# Interface mutations in a minibinder for a DUF1493 family protein

The target was a DUF1493 family protein from Luteolibacter, or possibly one domain of it.

Target sequence: MKLSEVTRFVAGEIGCDPSKLTPATRLLEDLGIDGDDAAELMESFAFRFAVDLTGYDHRRHFGPEAGWSPVVIHPSAPLIPITIIRLAEAAETGHWVT

Starting minibinder: SPEREQRIREIYREVRGGKLGTLFRNASPEIRERAIEIYDAMVARNKEVKRNPDAISEEEFRRLMERYVEELLRLAREQ

Folding the sequences together gives this model.
Amino acid sequence: MKLSEVTRFVAGEIGCDPSKLTPATRLLEDLGIDGDDAAELMESFAFRFAVDLTGYDHRRHFGPEAGWSPVVIHPSAPLIPITIIRLAEAAETGHWVT
Amino acid sequence: SPEREQRIREIYREVRGGKLGTLFRNASPEIRERAIEIYDAMVARNKEVKRNPDAISEEEFRRLMERYVEELLRLAREQ
Repeated sequence: MKLSEVTRFVAGEIGCDPSKLTPATRLLEDLGIDGDDAAELMESFAFRFAVDLTGYDHRRHFGPEAGWSPVVIHPSAPLIPITIIRLAEAAETGHWVT
Repeated sequence: SPEREQRIREIYREVRGGKLGTLFRNASPEIRERAIEIYDAMVARNKEVKRNPDAISEEEFRRLMERYVEELLRLAREQ
């Protein structure tokens, strides 16, 4: 239901053909969306799809502002991906689910 | 310049204040469509400015973004 709309939204944000995206496509890990661009995308998503982002924690998904450092000891708790289907589920319910 | 682009990004974040996300959640379809049109225009203008940040002063950019946000707030009050 919302999957097509969210796919087109994400494609529009990065300037690609929607057919290049799948429900499993990850915003950071596959598309490289990070930093301020990720924050702007999530806010625009919430506005367009009327999603309450209570409970959304940007750092769990996109990491620290400086990005990954080669000298950083890899933690045991990796980032949690945000996929297109995850966004579509939030758009369907109107709430971000942790 | 990278410094100008960073200032443009900071101003955009400041003017929006993170407060727009659910403003129209319970709005009628007509009002939501109007709100999306205003929001999309704001986003498009910001993207245009980020491609050429030296073409606009910081003050002019702030006033431009503030006009979009005020229009959204006015629309929200009318529903």

All structures and outcomes described here were computed, and none has been checked by experiment.

## Binder helix 3 and the loop after helix 1

The first variant changed binder Ile36 to Leu and Tyr39 to Glu. Ile36 had grazed target Phe47 and Arg48, while Tyr39 had packed against target Ser44 and Phe47 and hydrogen-bonded to the serine. The calculation showed no clear preference, so the starting design remained the template, the best design so far. Leu36 packed more fully against both its partners, but Glu39 kept only the Phe47 contact, and gain and loss may have cancelled.

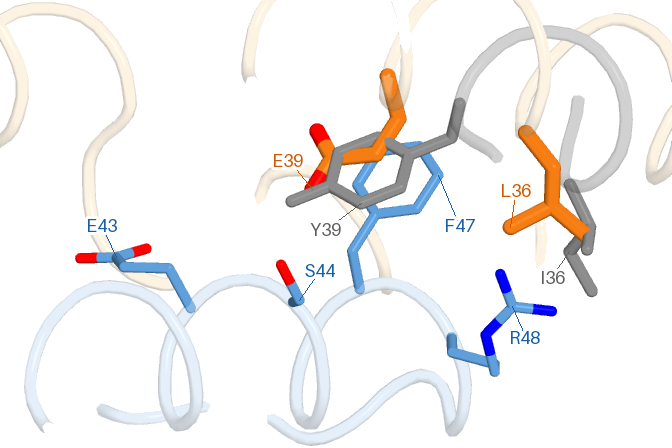
Binder Tyr39 to Glu and Ile36 to Leu beside target Ser44, Phe47 and Arg48, with old side chains in gray, new ones in orange and target residues in blue. Throughout, dashed lines are the polar contacts of just the one model drawn; only those that persist from model to model count as bonds in the text.

Next came Gly18 to Lys, Gly21 to Glu and Asp40 to Gln. Gly18 had brushed target Glu43, Gly21 had lain loosely near target Ala46, Phe47, Ala50 and Val51, and Asp40 had formed a salt bridge with target Arg48. Predicted stability was essentially unchanged. Lys18 found no lasting partner, Glu21 packed against Ala46 and Phe47, and Gln40 still rested on Arg48. The added packing perhaps offset the lost charge pair.

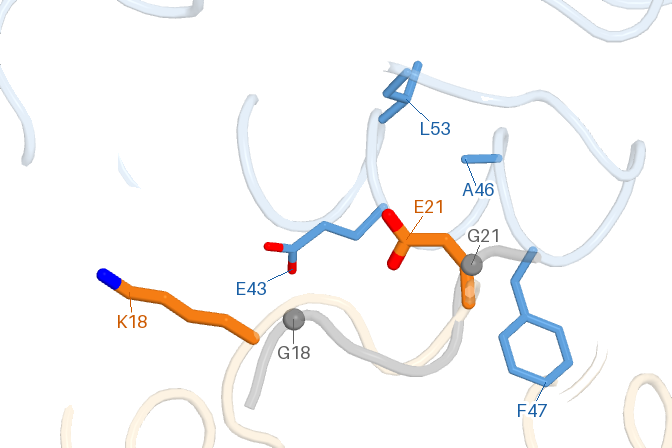
Binder Gly21 to Glu and Gly18 to Lys, with target Glu43, Ala46, Phe47 and Leu53.

Gly18 to Pro was combined with Ile36 to Leu and Asn46 to Phe. The original residues had only light contacts, with target Glu43, the Phe47/Arg48 pair and Glu40, respectively. This variant was predicted to stabilize the complex and became the template. The binder shifted, with Pro18 lying against target Leu53 and Thr54 and making a backbone hydrogen bond to Leu53. Leu36 packed against Phe47 and Arg48, while Phe46 had no stable target contact. A stiffer loop and better packing could both have helped, but no single mutation could be credited.

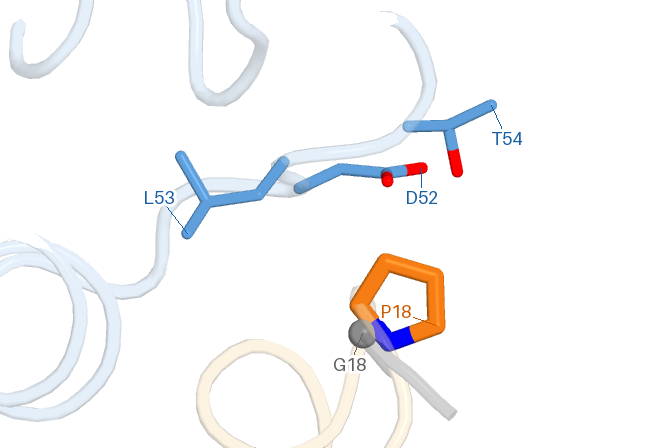
Binder Gly18 to Pro near target Asp52, Leu53 and Thr54, with the earlier binder overlaid on the new pose.

## The periphery and binder helix 2

Gln6 to Arg and Glu70 to Asp altered two binder positions with no persistent target contact. The calculation disfavored the pair. Neither new residue engaged the target, although binder Lys47 lost its salt bridge to target Glu40. The contacts did not explain how the mutations caused this.

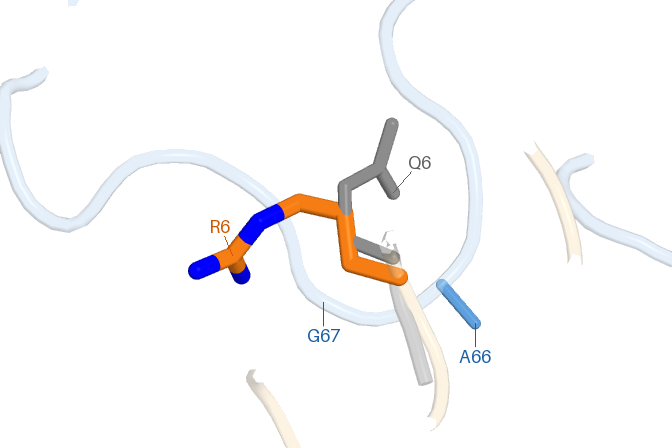
Binder Gln6 to Arg, with target Ala66 and Gly67.

Phe24 to Leu replaced a helix 2 ring that packed against target Phe47. The variant was neither favored nor disfavored by the calculation, and the template was kept. Leu24 preserved the contact, though binder Arg25 no longer packed against target Ala50. The position seemed to need a hydrophobic side chain, but not necessarily an aromatic one.

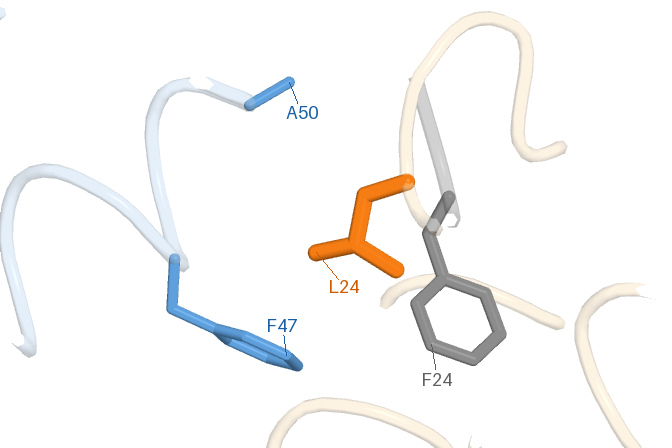
Binder Phe24 to Leu beside target Phe47 and Ala50.

Thr22 to Leu was paired with Leu64 to Glu. Thr22 had rested on target Val51 and Asp52, whereas Leu64 had no regular target partner. The predicted effect was negligible, and neither mutation was retained. Leu22 extended its packing to target Ala50, and Glu64 stayed out of the interface. Binder Arg9 and Arg13 rearranged their salt bridges and Pro18 lost its backbone hydrogen bond, suggesting an exchange of contacts with no net gain.

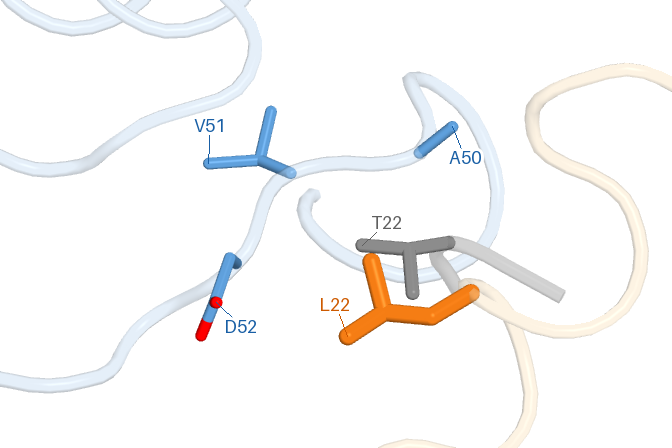
Binder Thr22 to Leu against target Ala50, Val51 and Asp52.

## The target's acidic residues and the surroundings of its Phe47

Another variant carried Arg13 to Ser and Ala35 to Phe. Arg13 had formed salt bridges with target Glu43 and Glu65, and Ala35 had just reached target Phe47. Together the mutations were predicted to destabilize the complex severely. Ser13 only skimmed Glu43, while Phe35 packed against Phe47. Removing a positive charge from an acidic surface may have been costly, or the large ring may have crowded its neighbors.

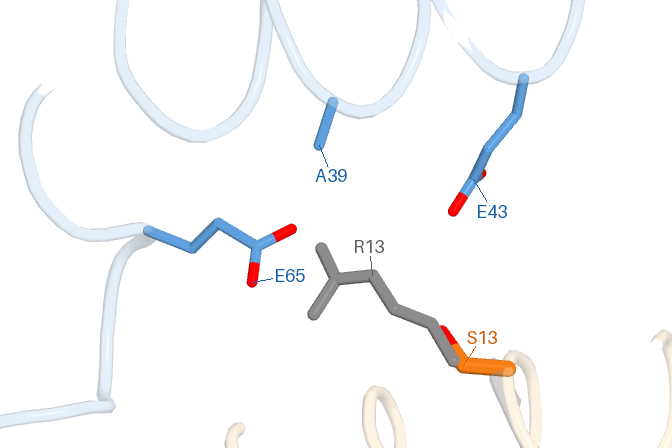
Binder Arg13 to Ser, with target Ala39, Glu43 and Glu65.

Pro18 to Ser and Lys19 to Pro moved the proline along the loop, accompanied by Leu36 to Ile. Pro18 had engaged target Leu53 and Thr54, Lys19 target Asp52, and Leu36 target Phe47 and Arg48. The calculation strongly disfavored this variant. The pose shifted, Ser18 lost hold of the target, and Pro19 made only slight contact with target Glu43. Because Ile36 kept both partners, the reshaped loop was the likelier cause.

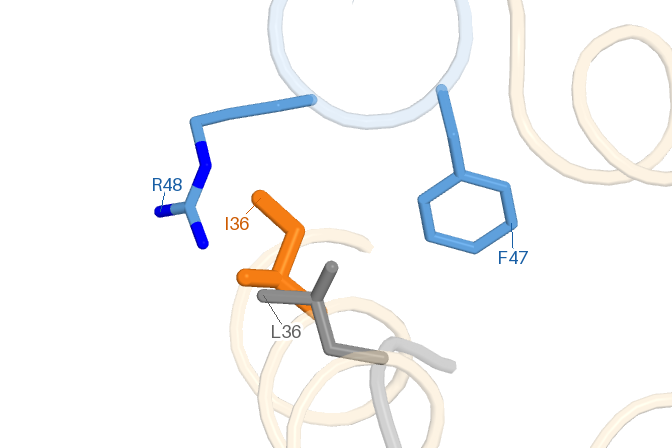
Binder Leu36 to Ile beside target Phe47 and Arg48.

Phe24 to Tyr and Arg25 to Tyr were introduced together. Phe24 had packed against target Phe47, while Arg25 had lain against target Ala50 and donated hydrogen bonds to the backbones of Ala50 and Gly94. The complex was predicted to be destabilized. Both tyrosines kept the packing, but the hydrogen bonds disappeared. Tyrosine probably could not replace a guanidinium group that reaches several carbonyls at once, though the added hydroxyl at position 24 may also have mattered.

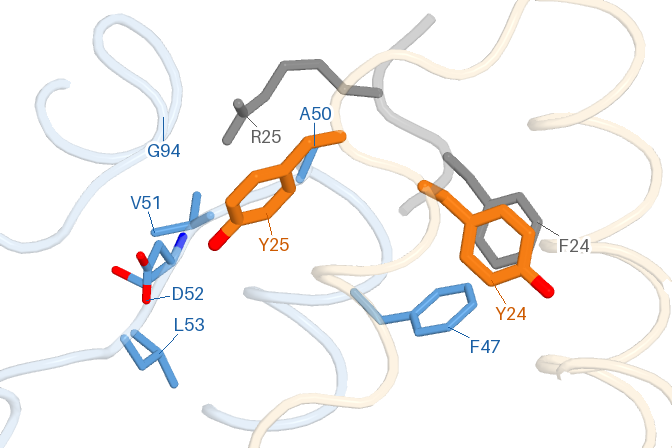
Binder Arg25 to Tyr and Phe24 to Tyr, with target Phe47, Ala50, Asp52 and Gly94.

In helix 1, Glu5 to Tyr was combined with Arg16 to Lys. Glu5 had sat near the like charge of target Asp36, and Arg16 had packed against target Glu43 and hydrogen-bonded to its backbone. A large destabilization was predicted, and the binder could not be placed reliably. Lysine keeps the charge but lacks arginine's reach and flat hydrogen-bonding group, which may have outweighed any relief of repulsion at position 5.

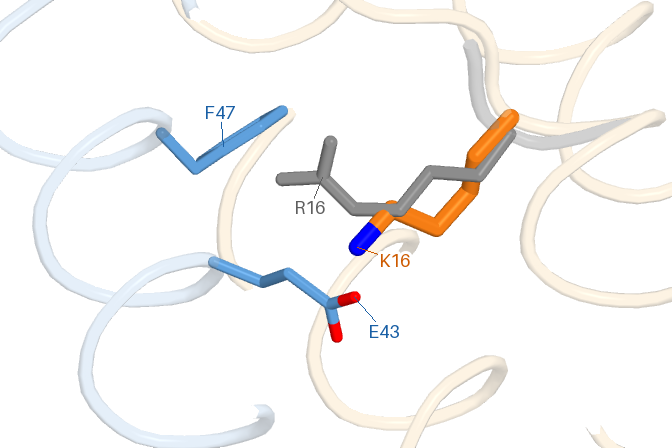
Binder Arg16 to Lys near target Glu43 and Phe47, with the variant overlaid on the template's pose.

Arg32 to Met and Lys50 to Glu both lay in helix 3. Arg32 had been at the edge of target Arg48, and Lys50 had formed salt bridges with target Asp36 and Glu40. This pair was heavily disfavored by the calculation, which gave no dependable binding mode. Placing a carboxylate opposite two acidic residues was a plausible cause, although its effect was not isolated.

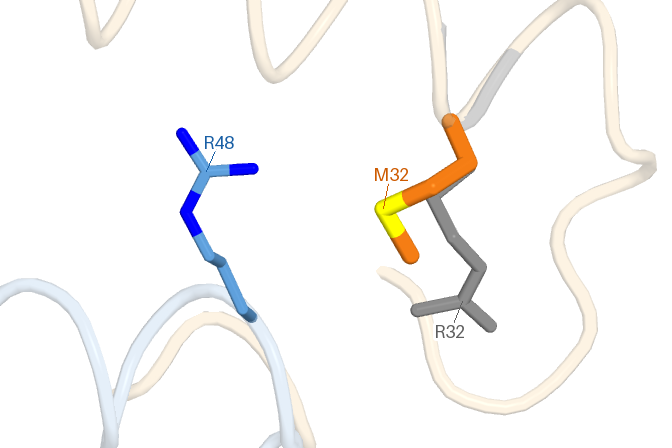
Binder Arg32 to Met near target Arg48, with the variant overlaid on the template's pose.

Lys19 to Asp, Leu20 to Ile and Leu72 to Trp followed. Lys19 had rested on target Asp52, and both leucines on target Phe47. The mutations were predicted to destabilize the complex sharply, leaving its geometry uncertain. Asp19 could have been repelled by Asp52, while a β-branched isoleucine or bulky tryptophan could have spoiled the fit around Phe47.

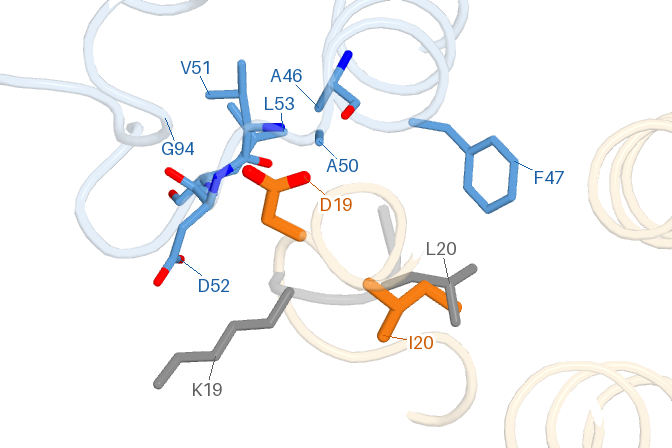
Binder Lys19 to Asp and Leu20 to Ile near target Phe47, Ala50 and Asp52, with the variant overlaid on the template's pose.

Phe24 to Gln, Ala35 to Glu and Tyr39 to Met all bordered target Phe47. Phe24 and Tyr39 had packed against it, Ala35 had touched it lightly, and Tyr39 had also hydrogen-bonded to the backbone of target Glu43. The calculation strongly disfavored the combination and yielded no trustworthy pose. Since Leu24 had been tolerated, and Glu39 too alongside Leu36, the trouble may have been the loss of both rings at once or the polar groups at positions 24 and 35.

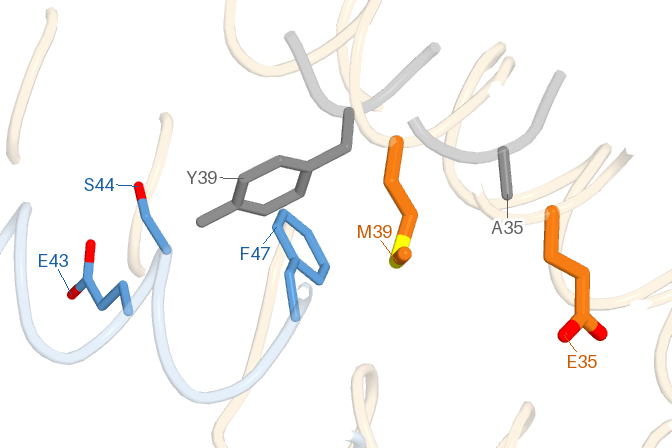
Binder Tyr39 to Met and Ala35 to Glu, with target Glu43, Ser44 and Phe47.

A further variant introduced Lys19 to Arg, Gly21 to Leu and Leu36 to Arg. Lys19 had contacted target Asp52, Gly21 had skirted target Ala46, Phe47 and Ala50, and Leu36 had packed against target Phe47 and Arg48. Predicted stability fell steeply, and no well-defined complex emerged. Arg36 would have brought a positive charge next to Arg48. Crowding by Leu21 was also possible, though Glu had been accommodated there.

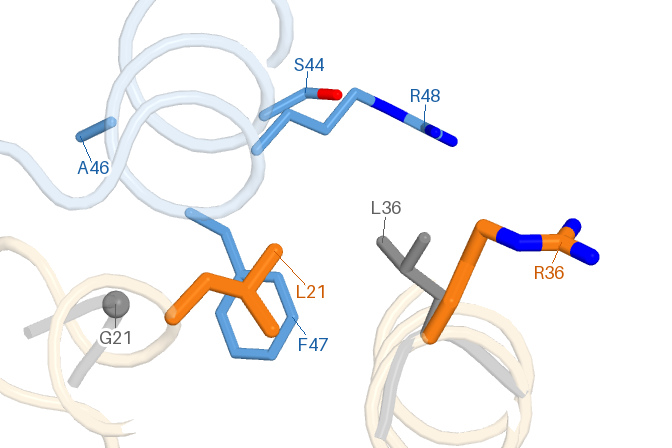
Binder Gly21 to Leu and Leu36 to Arg near target Ala46, Phe47 and Arg48, with the variant overlaid on the template's pose.

## Binder contacts around target Glu43 and Asp52

Lys19 to Gly was paired with Thr22 to Leu. Both original residues had packed against target Asp52, and Thr22 against target Val51 as well. The calculation favored this variant, which became the template. The binder shifted again, leaving Leu22 on Asp52 and Gly19 just touching target Glu43. Binder Arg9 traded target Asp36 for salt bridges with Asp37 and Glu40, and binder Tyr39 regained its hydrogen bond to target Ser44. Glycine may have let the loop settle, since Leu22 had brought no gain alongside Glu64, but neither mutation was tested alone.

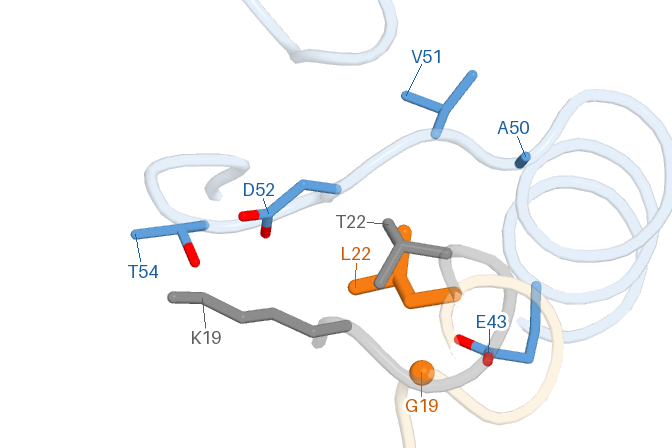
Binder Thr22 to Leu and Lys19 to Gly, with target Glu43, Val51 and Asp52.

Tyr39 to Trp replaced the ring that packed against target Ser44 and Phe47 and hydrogen-bonded to the serine. The mutation was predicted to stabilize the complex and was carried forward. Trp39 gave up the hydrogen bond but spread across target Glu43, Ser44 and Phe47. Broader coverage of the target helix was evidently worth more than the hydroxyl.

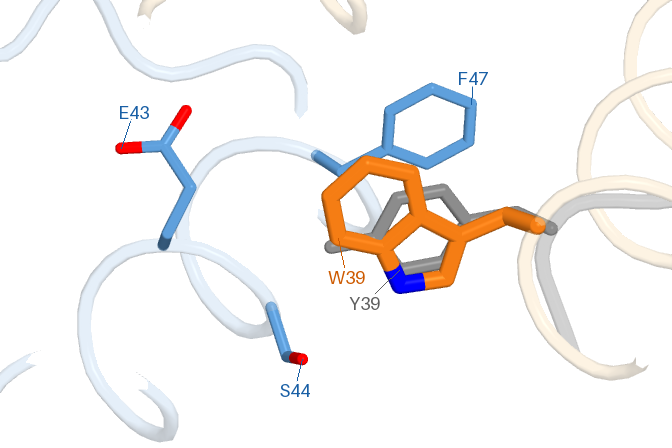
Binder Tyr39 to Trp against target Glu43, Ser44 and Phe47.

Gly19 to Asp, Asp40 to Ala and Ala41 to Glu were then combined. In this template the Gly19 backbone had hydrogen-bonded to target Glu43, Asp40 had paired with target Arg48, and Ala41 had no sustained target contact. The variant was strongly disfavored by the calculation, and its placement was unreliable. Asp19 may have been repelled by Glu43 or strained the loop. The lost salt bridge could have contributed, although a variant with Gln40 had tolerated that loss.

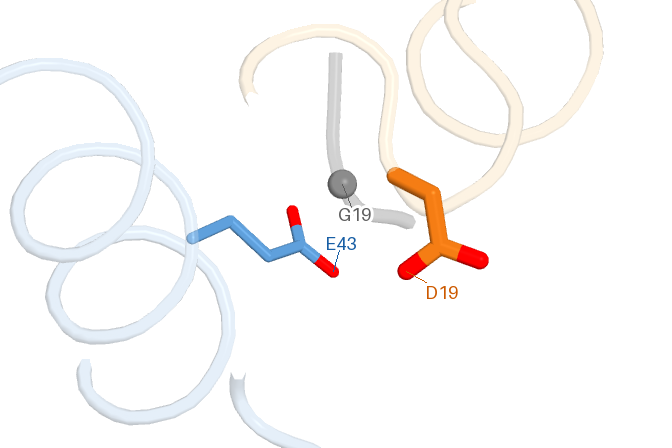
Binder Gly19 to Asp beside target Glu43.

Leu22 to Met changed a side chain resting on target Asp52. The calculation was indifferent, and Leu22 was kept. Met22 also reached target Ala50 and Val51, but binder Arg25 lost its hydrogen bond to the Ala50 backbone, which perhaps cancelled the extra packing.

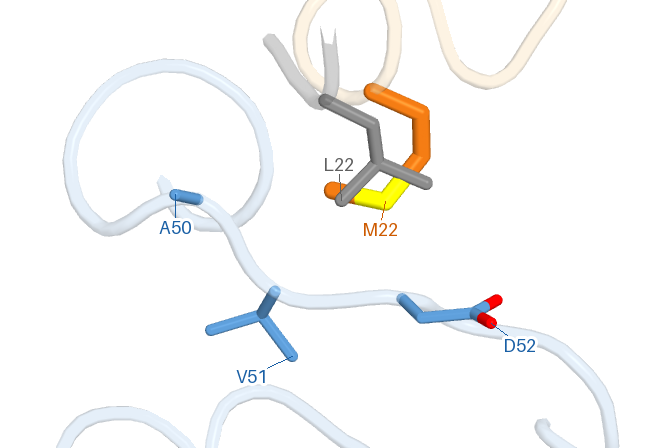
Binder Leu22 to Met against target Ala50, Val51 and Asp52.

## The resulting interface

The best design carried Gly18 to Pro, Lys19 to Gly, Thr22 to Leu, Ile36 to Leu, Tyr39 to Trp and Asn46 to Phe. The calculation favored it over the starting design by a wide margin and modelled its interface with confidence.

Its sequence was: SPEREQRIREIYREVRGPGLGLLFRNASPEIRERALEIWDAMVARFKEVKRNPDAISEEEFRRLMERYVEELLRLAREQ

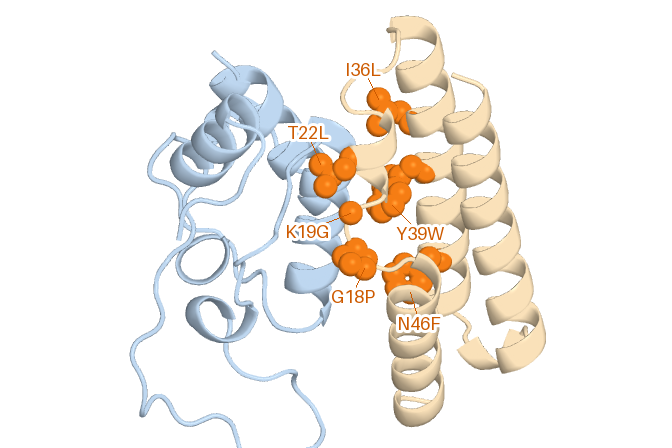
The whole complex, with the target in pale blue, the binder in pale orange and side chains that differ from the start as orange spheres.

The predictions favored a hydrophobic enclosure for target Phe47, built from binder Leu20, Phe24, Leu36, Trp39 and Leu72. Tryptophan at position 39 gave the only gain traceable to one mutation, and leucine could substitute at position 24.

Around this core, the favored design met target Asp37 and Glu40 with binder Arg9, and Glu40 also with Lys50 and the ring of Phe46. Binder Arg16 lay against target Glu43, Asp40 paired with target Arg48, and Arg25 hydrogen-bonded to the backbones of target Ala50 and Gly94. The preferred loop held Pro18 followed by Gly19, whose backbone reached target Glu43. Leucine or methionine at position 22 covered target Asp52.

The predictions argued against like charges across the interface, such as acids at binder positions 19 and 50 or arginine at 36. They also disfavored variants that replaced binder Arg13, Arg16 or Arg25, moved the loop proline, or placed extra bulk at 35 or 72 or polar groups at 24 and 35. These cautions all came from combined mutations, so the part played by each residue remained an inference.